The target is an elongation factor Tu-type domain-containing protein from Endopterygota.

Target sequence: MSRLMCVGASFLSSRNSYSTPRDPIVMGVMVEAGIVKEGTPICVPSQEFVELGIVTSIEVNHKQVETARKGQEVCIKIEPIPGESPKMFGRHFDETDMLVSKISRASIDACKDYFREDLIKTDWQLMVELKKLFQIL

Starting nanobody, numbered sequentially along its chain: QVQLVESGGGLVQAGGSLRLSCAASGFTFSDYNMAWFRRAPGKEREFVAAIGLVLGLTFYTDSVKGRFTISRDHAKNTVSLQMNSLRPEDTAVYYCATGSALGRYRYWGQGTRVTVSA

This is the structural model for those sequences.
């Protein structure tokens, strides 16, 4: 993947979602905080931090967009990490689970170095919470 | 001007309870993660508990897990620390602090003294 990856903090909740029984998870979510964009890795903290995969598309009102922010209800497609077994809605997680971006030291640094003016105060506060949750130094 | 004012400290017997409160003014309370620190006599300030802004996640130092509960009240612009099953080693001055977006605690209260007698 050659594009510059700023994976900001994301907190998503399920909305009227469904998943296909196969490869990509396709679900409706509310962006509760932060930013979700193509390339965002998603995990489920309440399910032992199971990793669902990478967001590969985002749709708002049937139009594809590259990013979505707090307050937007969107449809996301999550493809499994290459070489890992796909995870399934209803088996590994369900509509009651909260989804967060799996941030890393690299993603934090990228946001600080390249995307400072694109993030608002609450985006940074979410990043701090996730940094502690994932025990990133 | 940002101000944090702690209250609720005092003298309590071991096994007892206290509730500390921190009133915040001069900034938008809902924009900051909040934390409690303490300084025991002859020791450096140590982290006690924190509560997150967005997810509401709570974090505790190991020695207080299961005994202390941090909470926030957005309507009253306060953060609280409920301290149960208190021990003499909990004796300290307790400080309320607010964290910056980059994990640095920039604003501190003056502290409230908690003394736990045997």
């Amino acid at each position: 993947m050659s594009r510059l990856m700023c994976v900001g903090a994301s907190f998503l909740s399920s909305r009227n979602s469904y998943s296909t029984p196969r490869d990509p998870i396709v679900m409706g979510v509310m962006v509760e905080a932060g930013i979700v964009k193509e390339g965002t890795p998603i995990c489920v903290p309440s399910q032992e931090f199971v990793e669902l995969g990478i967001v590969t598309s985002i749709e708002v009102n049937h139009k594809q967009v590259e990013t979505a922010r707090k307050g937007q209800e969107v449809c996301i497609k999550i493809e499994p990490i290459p070489g890992e077994s796909p995870k399934m809605f209803g088996r590994h997680f369900d509509e009651t689970d909260m989804l967060v971006s799996k941030i890393s030291r690299a993603s934090i640094d990228a946001c600080k170095d390249y995307f400072r003016e694109d993030l608002i105060k609450t985006d940074w506060q979410l990043m701090v919470e996730l940094k502690k949750l994932f025990q990133i130094l | 001007q940002v101000q944090l004012v702690e209250s609720g400290g005092g003298l309590v017997q071991a096994g007892g309870s206290l509730r500390l409160s921190c009133a915040a003014s001069g900034f938008t309370f809902s924009d900051y993660n909040m934390a409690w620190f303490r300084r025991a006599p002859g020791k450096e300030r140590e982290f006690v508990a924190a509560i997150g802004l967005v997810l509401g996640l709570t974090f505790y130092t190991d020695s207080v897990k299961g005994r202390f509960t941090i909470s926030r009240d957005h309507a009253k612009n306060t953060v609280s620390l409920q301290m149960n099953s208190l021990r003499p080693e909990d004796t300290a001055v307790y400080y309320c602090a607010t964290g910056s977006a980059l994990g640095r605690y920039r604003y501190w209260g003056q502290g409230t003294r908690v003394t736990v007698s045997a």

Every structure and outcome here is a computational prediction, with nothing measured in a lab.

## Round 1: positions 54 and 56

Changing the nanobody's V to M at position 54 and G to N at position 56 is predicted to weaken binding. Both CDR2 side chains grow, but neither design is placed reliably on the target, so contacts cannot explain the result. The starting nanobody remains the current lead.

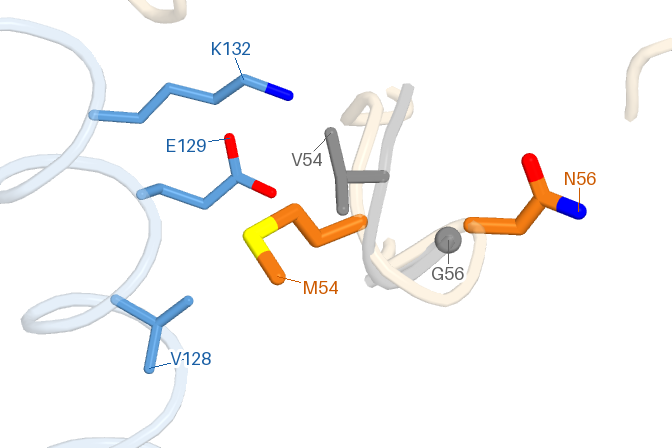
V to M at position 54 and G to N at position 56, with the old binder overlaid on the new pose, old side chains gray, new ones orange and target V128, E129 and K132 blue. The close-ups each come from a single predicted structure, whose polar contacts are dashed; a bond that most other predictions lack is treated as absent in the text.

## Round 2: positions 33 and 57

With N to G at position 33 and L to H at position 57, the nanobody is predicted to bind worse. CDR1 loses an amide and CDR2 trades a hydrophobic side chain for a polar ring. The pose stays uncertain, and neither mutation is kept.

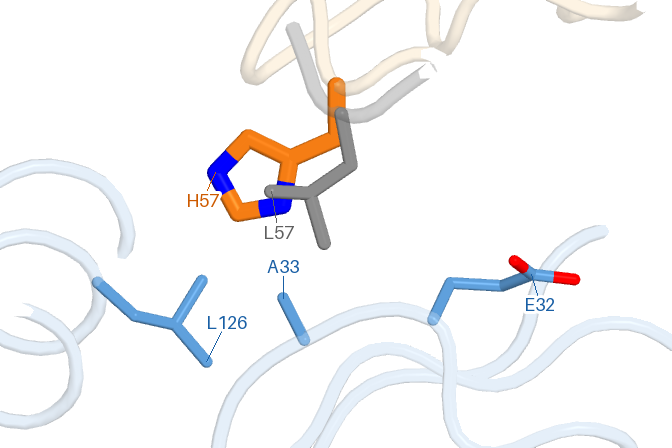
L to H at position 57 near target E32, A33 and L126, with the old binder overlaid on the new pose.

## Round 3: positions 57 and 103

Pairing L to H at position 57 with G to A at position 103, in CDR3, reduces predicted binding. The histidine now appears in two rejected variants, which casts suspicion on it, although its partners could be responsible.

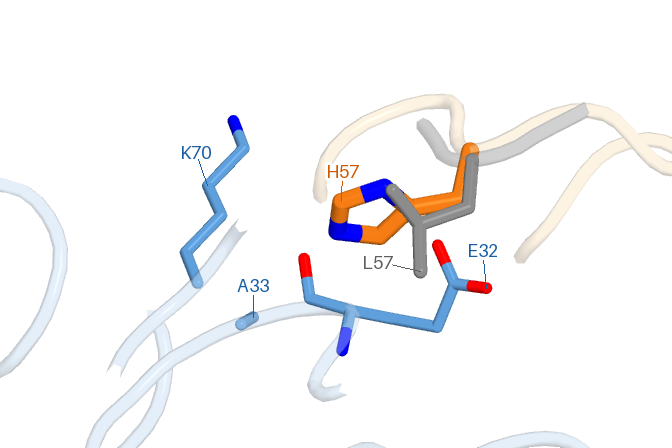
L to H at position 57 near target E32, A33 and K70, with the binders superimposed.

## Round 4: positions 33 and 54

N to L at position 33 and V to N at position 54 are together predicted to weaken binding. One site loses side-chain hydrogen bonding groups while the other gains them. No trustworthy pose emerges, and the current lead stands.

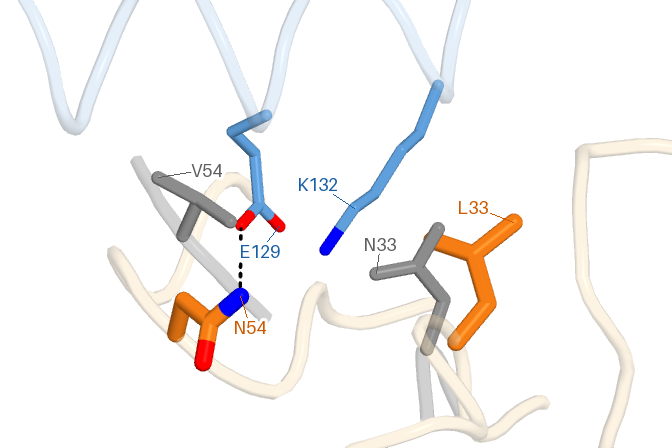
N to L at position 33 and V to N at position 54, overlaid near target E129 and K132.

## Round 5: positions 56 and 102

After G to N at position 56 and L to K at position 102, predicted binding is reduced. Less backbone freedom in CDR2 or a new positive charge in CDR3 might be the cost, but the placement is too uncertain to tell.

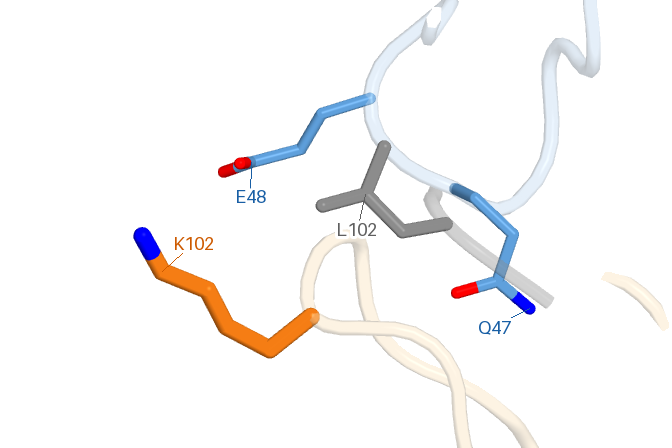
L to K at position 102 near target Q47 and E48, with the binders superimposed.

## Round 6: positions 54 and 102

A variant with V to I at position 54 and L to Y at position 102 is predicted to bind worse. Both mutations add bulk, though without dependable contacts crowding is only a guess.

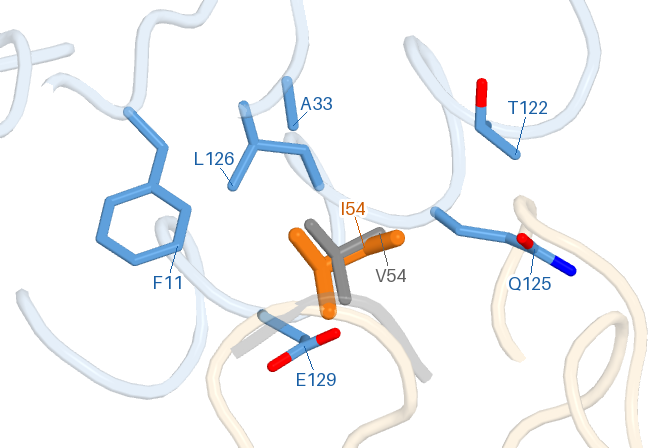
V to I at position 54 among target F11, A33, T122, Q125, L126 and E129.

## Round 7: positions 52 and 54

Combining G to V at position 52 with V to I at position 54 reduces predicted binding. A branched side chain in place of glycine may restrict the shape of CDR2, but no reliable pose supports that reading.

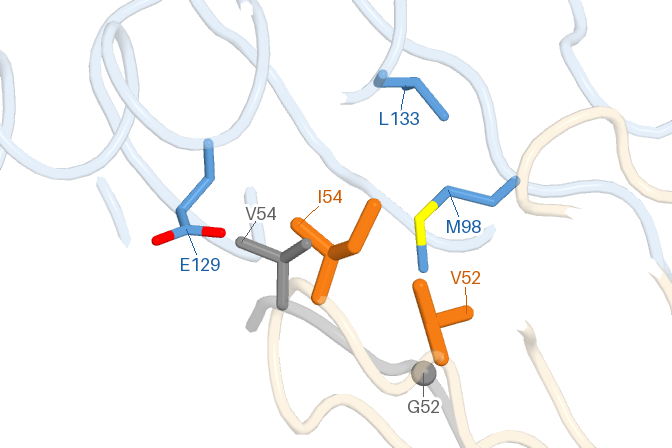
G to V at position 52 and V to I at position 54, overlaid near target M98, E129 and L133.

## Round 8: positions 59 and 102

F to D at position 59 with L to I at position 102 is predicted to weaken binding. Replacing an aromatic ring with a small acid is the more drastic change, but the two effects cannot be separated and the pose remains unresolved.

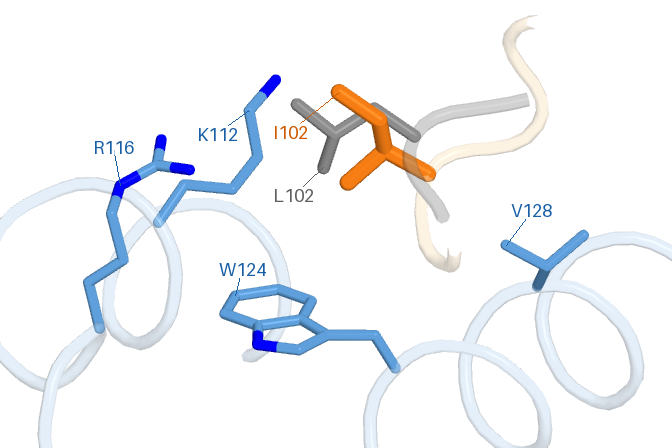
L to I at position 102 beside target K112, R116, W124 and V128.

## Round 9: positions 59 and 101

With F to S at position 59 and A to H at position 101, predicted binding is reduced. Both variants lacking the nanobody's F59 fare worse, suggesting that its ring is useful, though no firm contacts show why. The starting sequence is still the current lead.

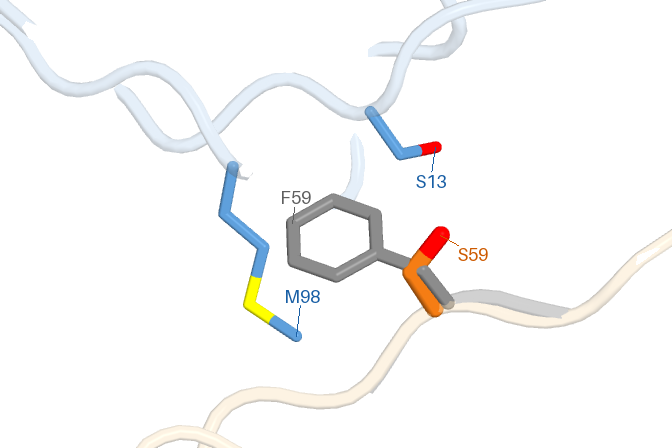
F to S at position 59 near target S13 and M98, with the binders superimposed.

## Round 10: positions 100 and 106

Mutating S to D at position 100 and R to E at position 106 is predicted to strengthen binding. The nanobody now settles into a credible pose, in which its D100 forms a backbone hydrogen bond to target Q125. Its E106 makes no consistent contact with the target.

Both mutations make CDR3 more negative, which might suit a surface bearing target K112 and K121. However, neither acid forms a modelled salt bridge, and a backbone bond does not require aspartate, so the contacts explain the gain only partly. Both mutations are carried forward in the current lead.

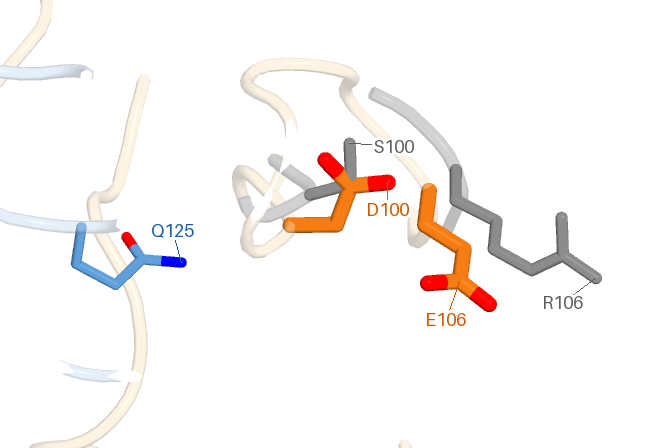
S to D at position 100 and R to E at position 106, shown with target Q125.

## Round 11: positions 54 and 101

With V to L at position 54 and A to Y at position 101, the nanobody is predicted to bind far worse. In the current lead, V54 nestles against target F11, A33 and L126 while its backbone hydrogen bonds to target E129. The nanobody's A101 rests on target W124. The variant has no reliable pose, possibly because one or both sites lack room for a larger side chain.

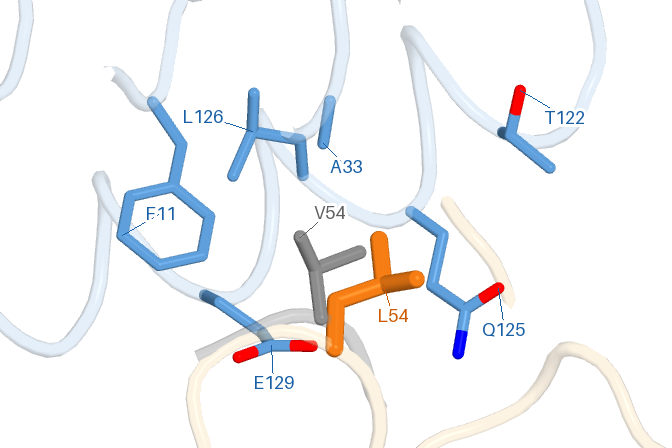
V to L at position 54 among target F11, A33, T122, Q125, L126 and E129.

## Round 12: positions 57 and 101

L to G at position 57 plus A to S at position 101 sharply reduces predicted binding. The current lead's L57 lies against target E129 and L133 and makes a backbone hydrogen bond to that glutamate. Glycine removes the packing side chain and may loosen the loop, while serine brings a hydroxyl to a nonpolar contact with target W124. Either could explain why the pose becomes uncertain, and both are dropped.

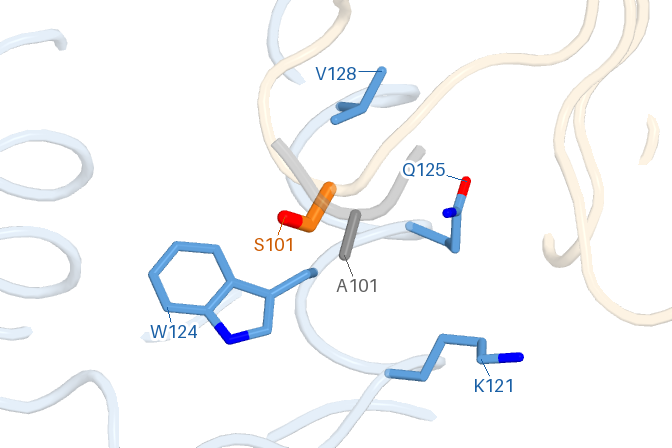
A to S at position 101 beside target K121, W124, Q125 and V128.

## Round 13: positions 33 and 106

Changing N to S at position 33 and E to K at position 106 is predicted to weaken binding. The current lead's N33 hydrogen bonds to target Q125 through both backbone and side chain, whereas the variant cannot be placed with confidence. Serine may be too short to replace the amide, and lysine restores a positive charge removed in round 10. The current lead is unchanged.

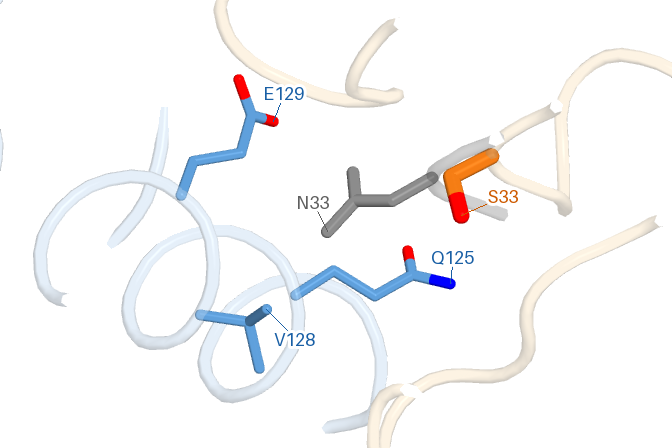
N to S at position 33 beside target Q125, V128 and E129.

## Round 14: positions 50 and 53

With A to M at position 50 and L to T at position 53, predicted binding is greatly improved. The nanobody's A50 only grazes target K132, while the longer, flexible M50 reaches across target V128, E129 and K132. At position 53, threonine gives up leucine's packing against target Q125 but keeps the backbone hydrogen bond to target E129.

Other loops adjust too. The nanobody's D31, Y32 and L102 gain contacts with target T122, K121 and K112, respectively, while its G99 loses a backbone hydrogen bond to target Q125. Methionine filling a gap is a plausible explanation, but neither mutation is tested alone. Both join the current lead.

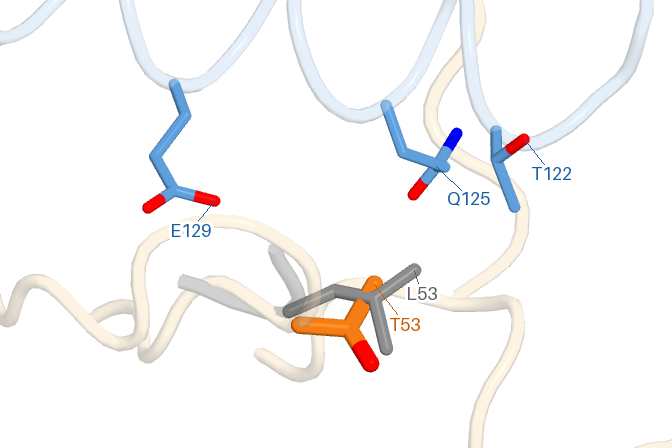
L to T at position 53 beside target T122, Q125 and E129.

## Round 15: positions 33 and 59

A variant carrying N to H at position 33 and F to S at position 59 is predicted to bind much worse. Its H33 touches target V128 but lacks the asparagine's hydrogen bonds to target Q125. Where the current lead's F59 covers target E129, K132 and L133, serine merely brushes the lysine. Contacts from the nanobody's D31 to target T122 and from its L102 to target K112 also disappear. Lost hydrogen bonds and lost packing probably both contribute, and the pair is rejected.

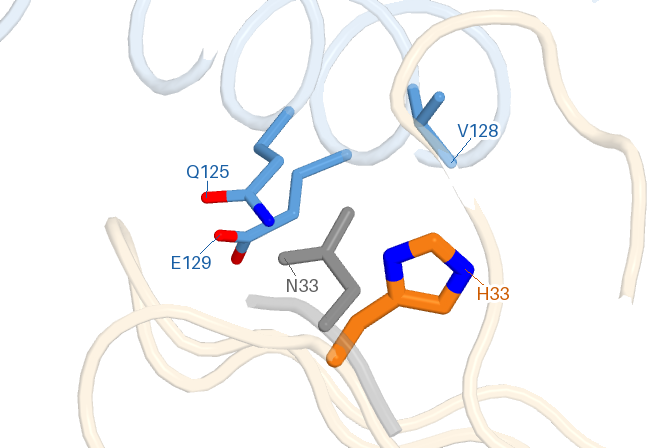
N to H at position 33 beside target Q125, V128 and E129.

## What the predictions favor

The best design comes from round 14 and is predicted to bind far better than the start, with moderate confidence in its modelled interface. It carries A to M at position 50, L to T at position 53, S to D at position 100 and R to E at position 106.

Final sequence: QVQLVESGGGLVQAGGSLRLSCAASGFTFSDYNMAWFRRAPGKEREFVAMIGTVLGLTFYTDSVKGRFTISRDHAKNTVSLQMNSLRPEDTAVYYCATGDALGRYEYWGQGTRVTVSA

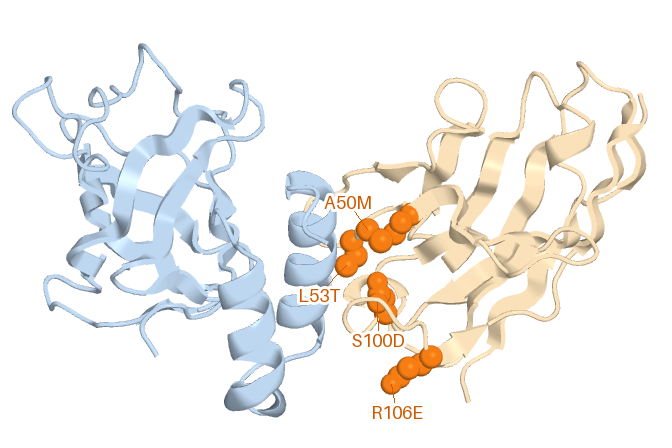
The whole final complex, with the target pale blue, the nanobody pale orange and side chains that differ from the start as orange spheres.

The predictions favor a binder that grips the target's helical stretch from K121 to L133 at two polar anchors. Target Q125 hydrogen bonds with the nanobody's N33 and the backbone of its D100, favoring a small amide at position 33. Target E129 takes backbone hydrogen bonds from nanobody residues 53 to 57, so loop shape, including the glycine at position 56, probably matters.

Around these anchors, the models favor well-fitted hydrophobic side chains. The nanobody's M50 and F59, with framework F47, pack around target K132. Its V54, L55 and L57 together cover target M98, V100, L126, L130 and L133, and its L102 meets target K112, W124 and V128. The preferred CDR3 keeps alanine at position 101 and has acids at positions 100 and 106.

The predictions argue against replacing the nanobody's N33, V54, A101 or L102, putting small or polar residues at positions 57 and 59, or adding side chains at its glycines 52, 56 and 103. Because every mutation comes in a pair, these preferences are inferences, best supported where different pairings and the modelled contacts agree.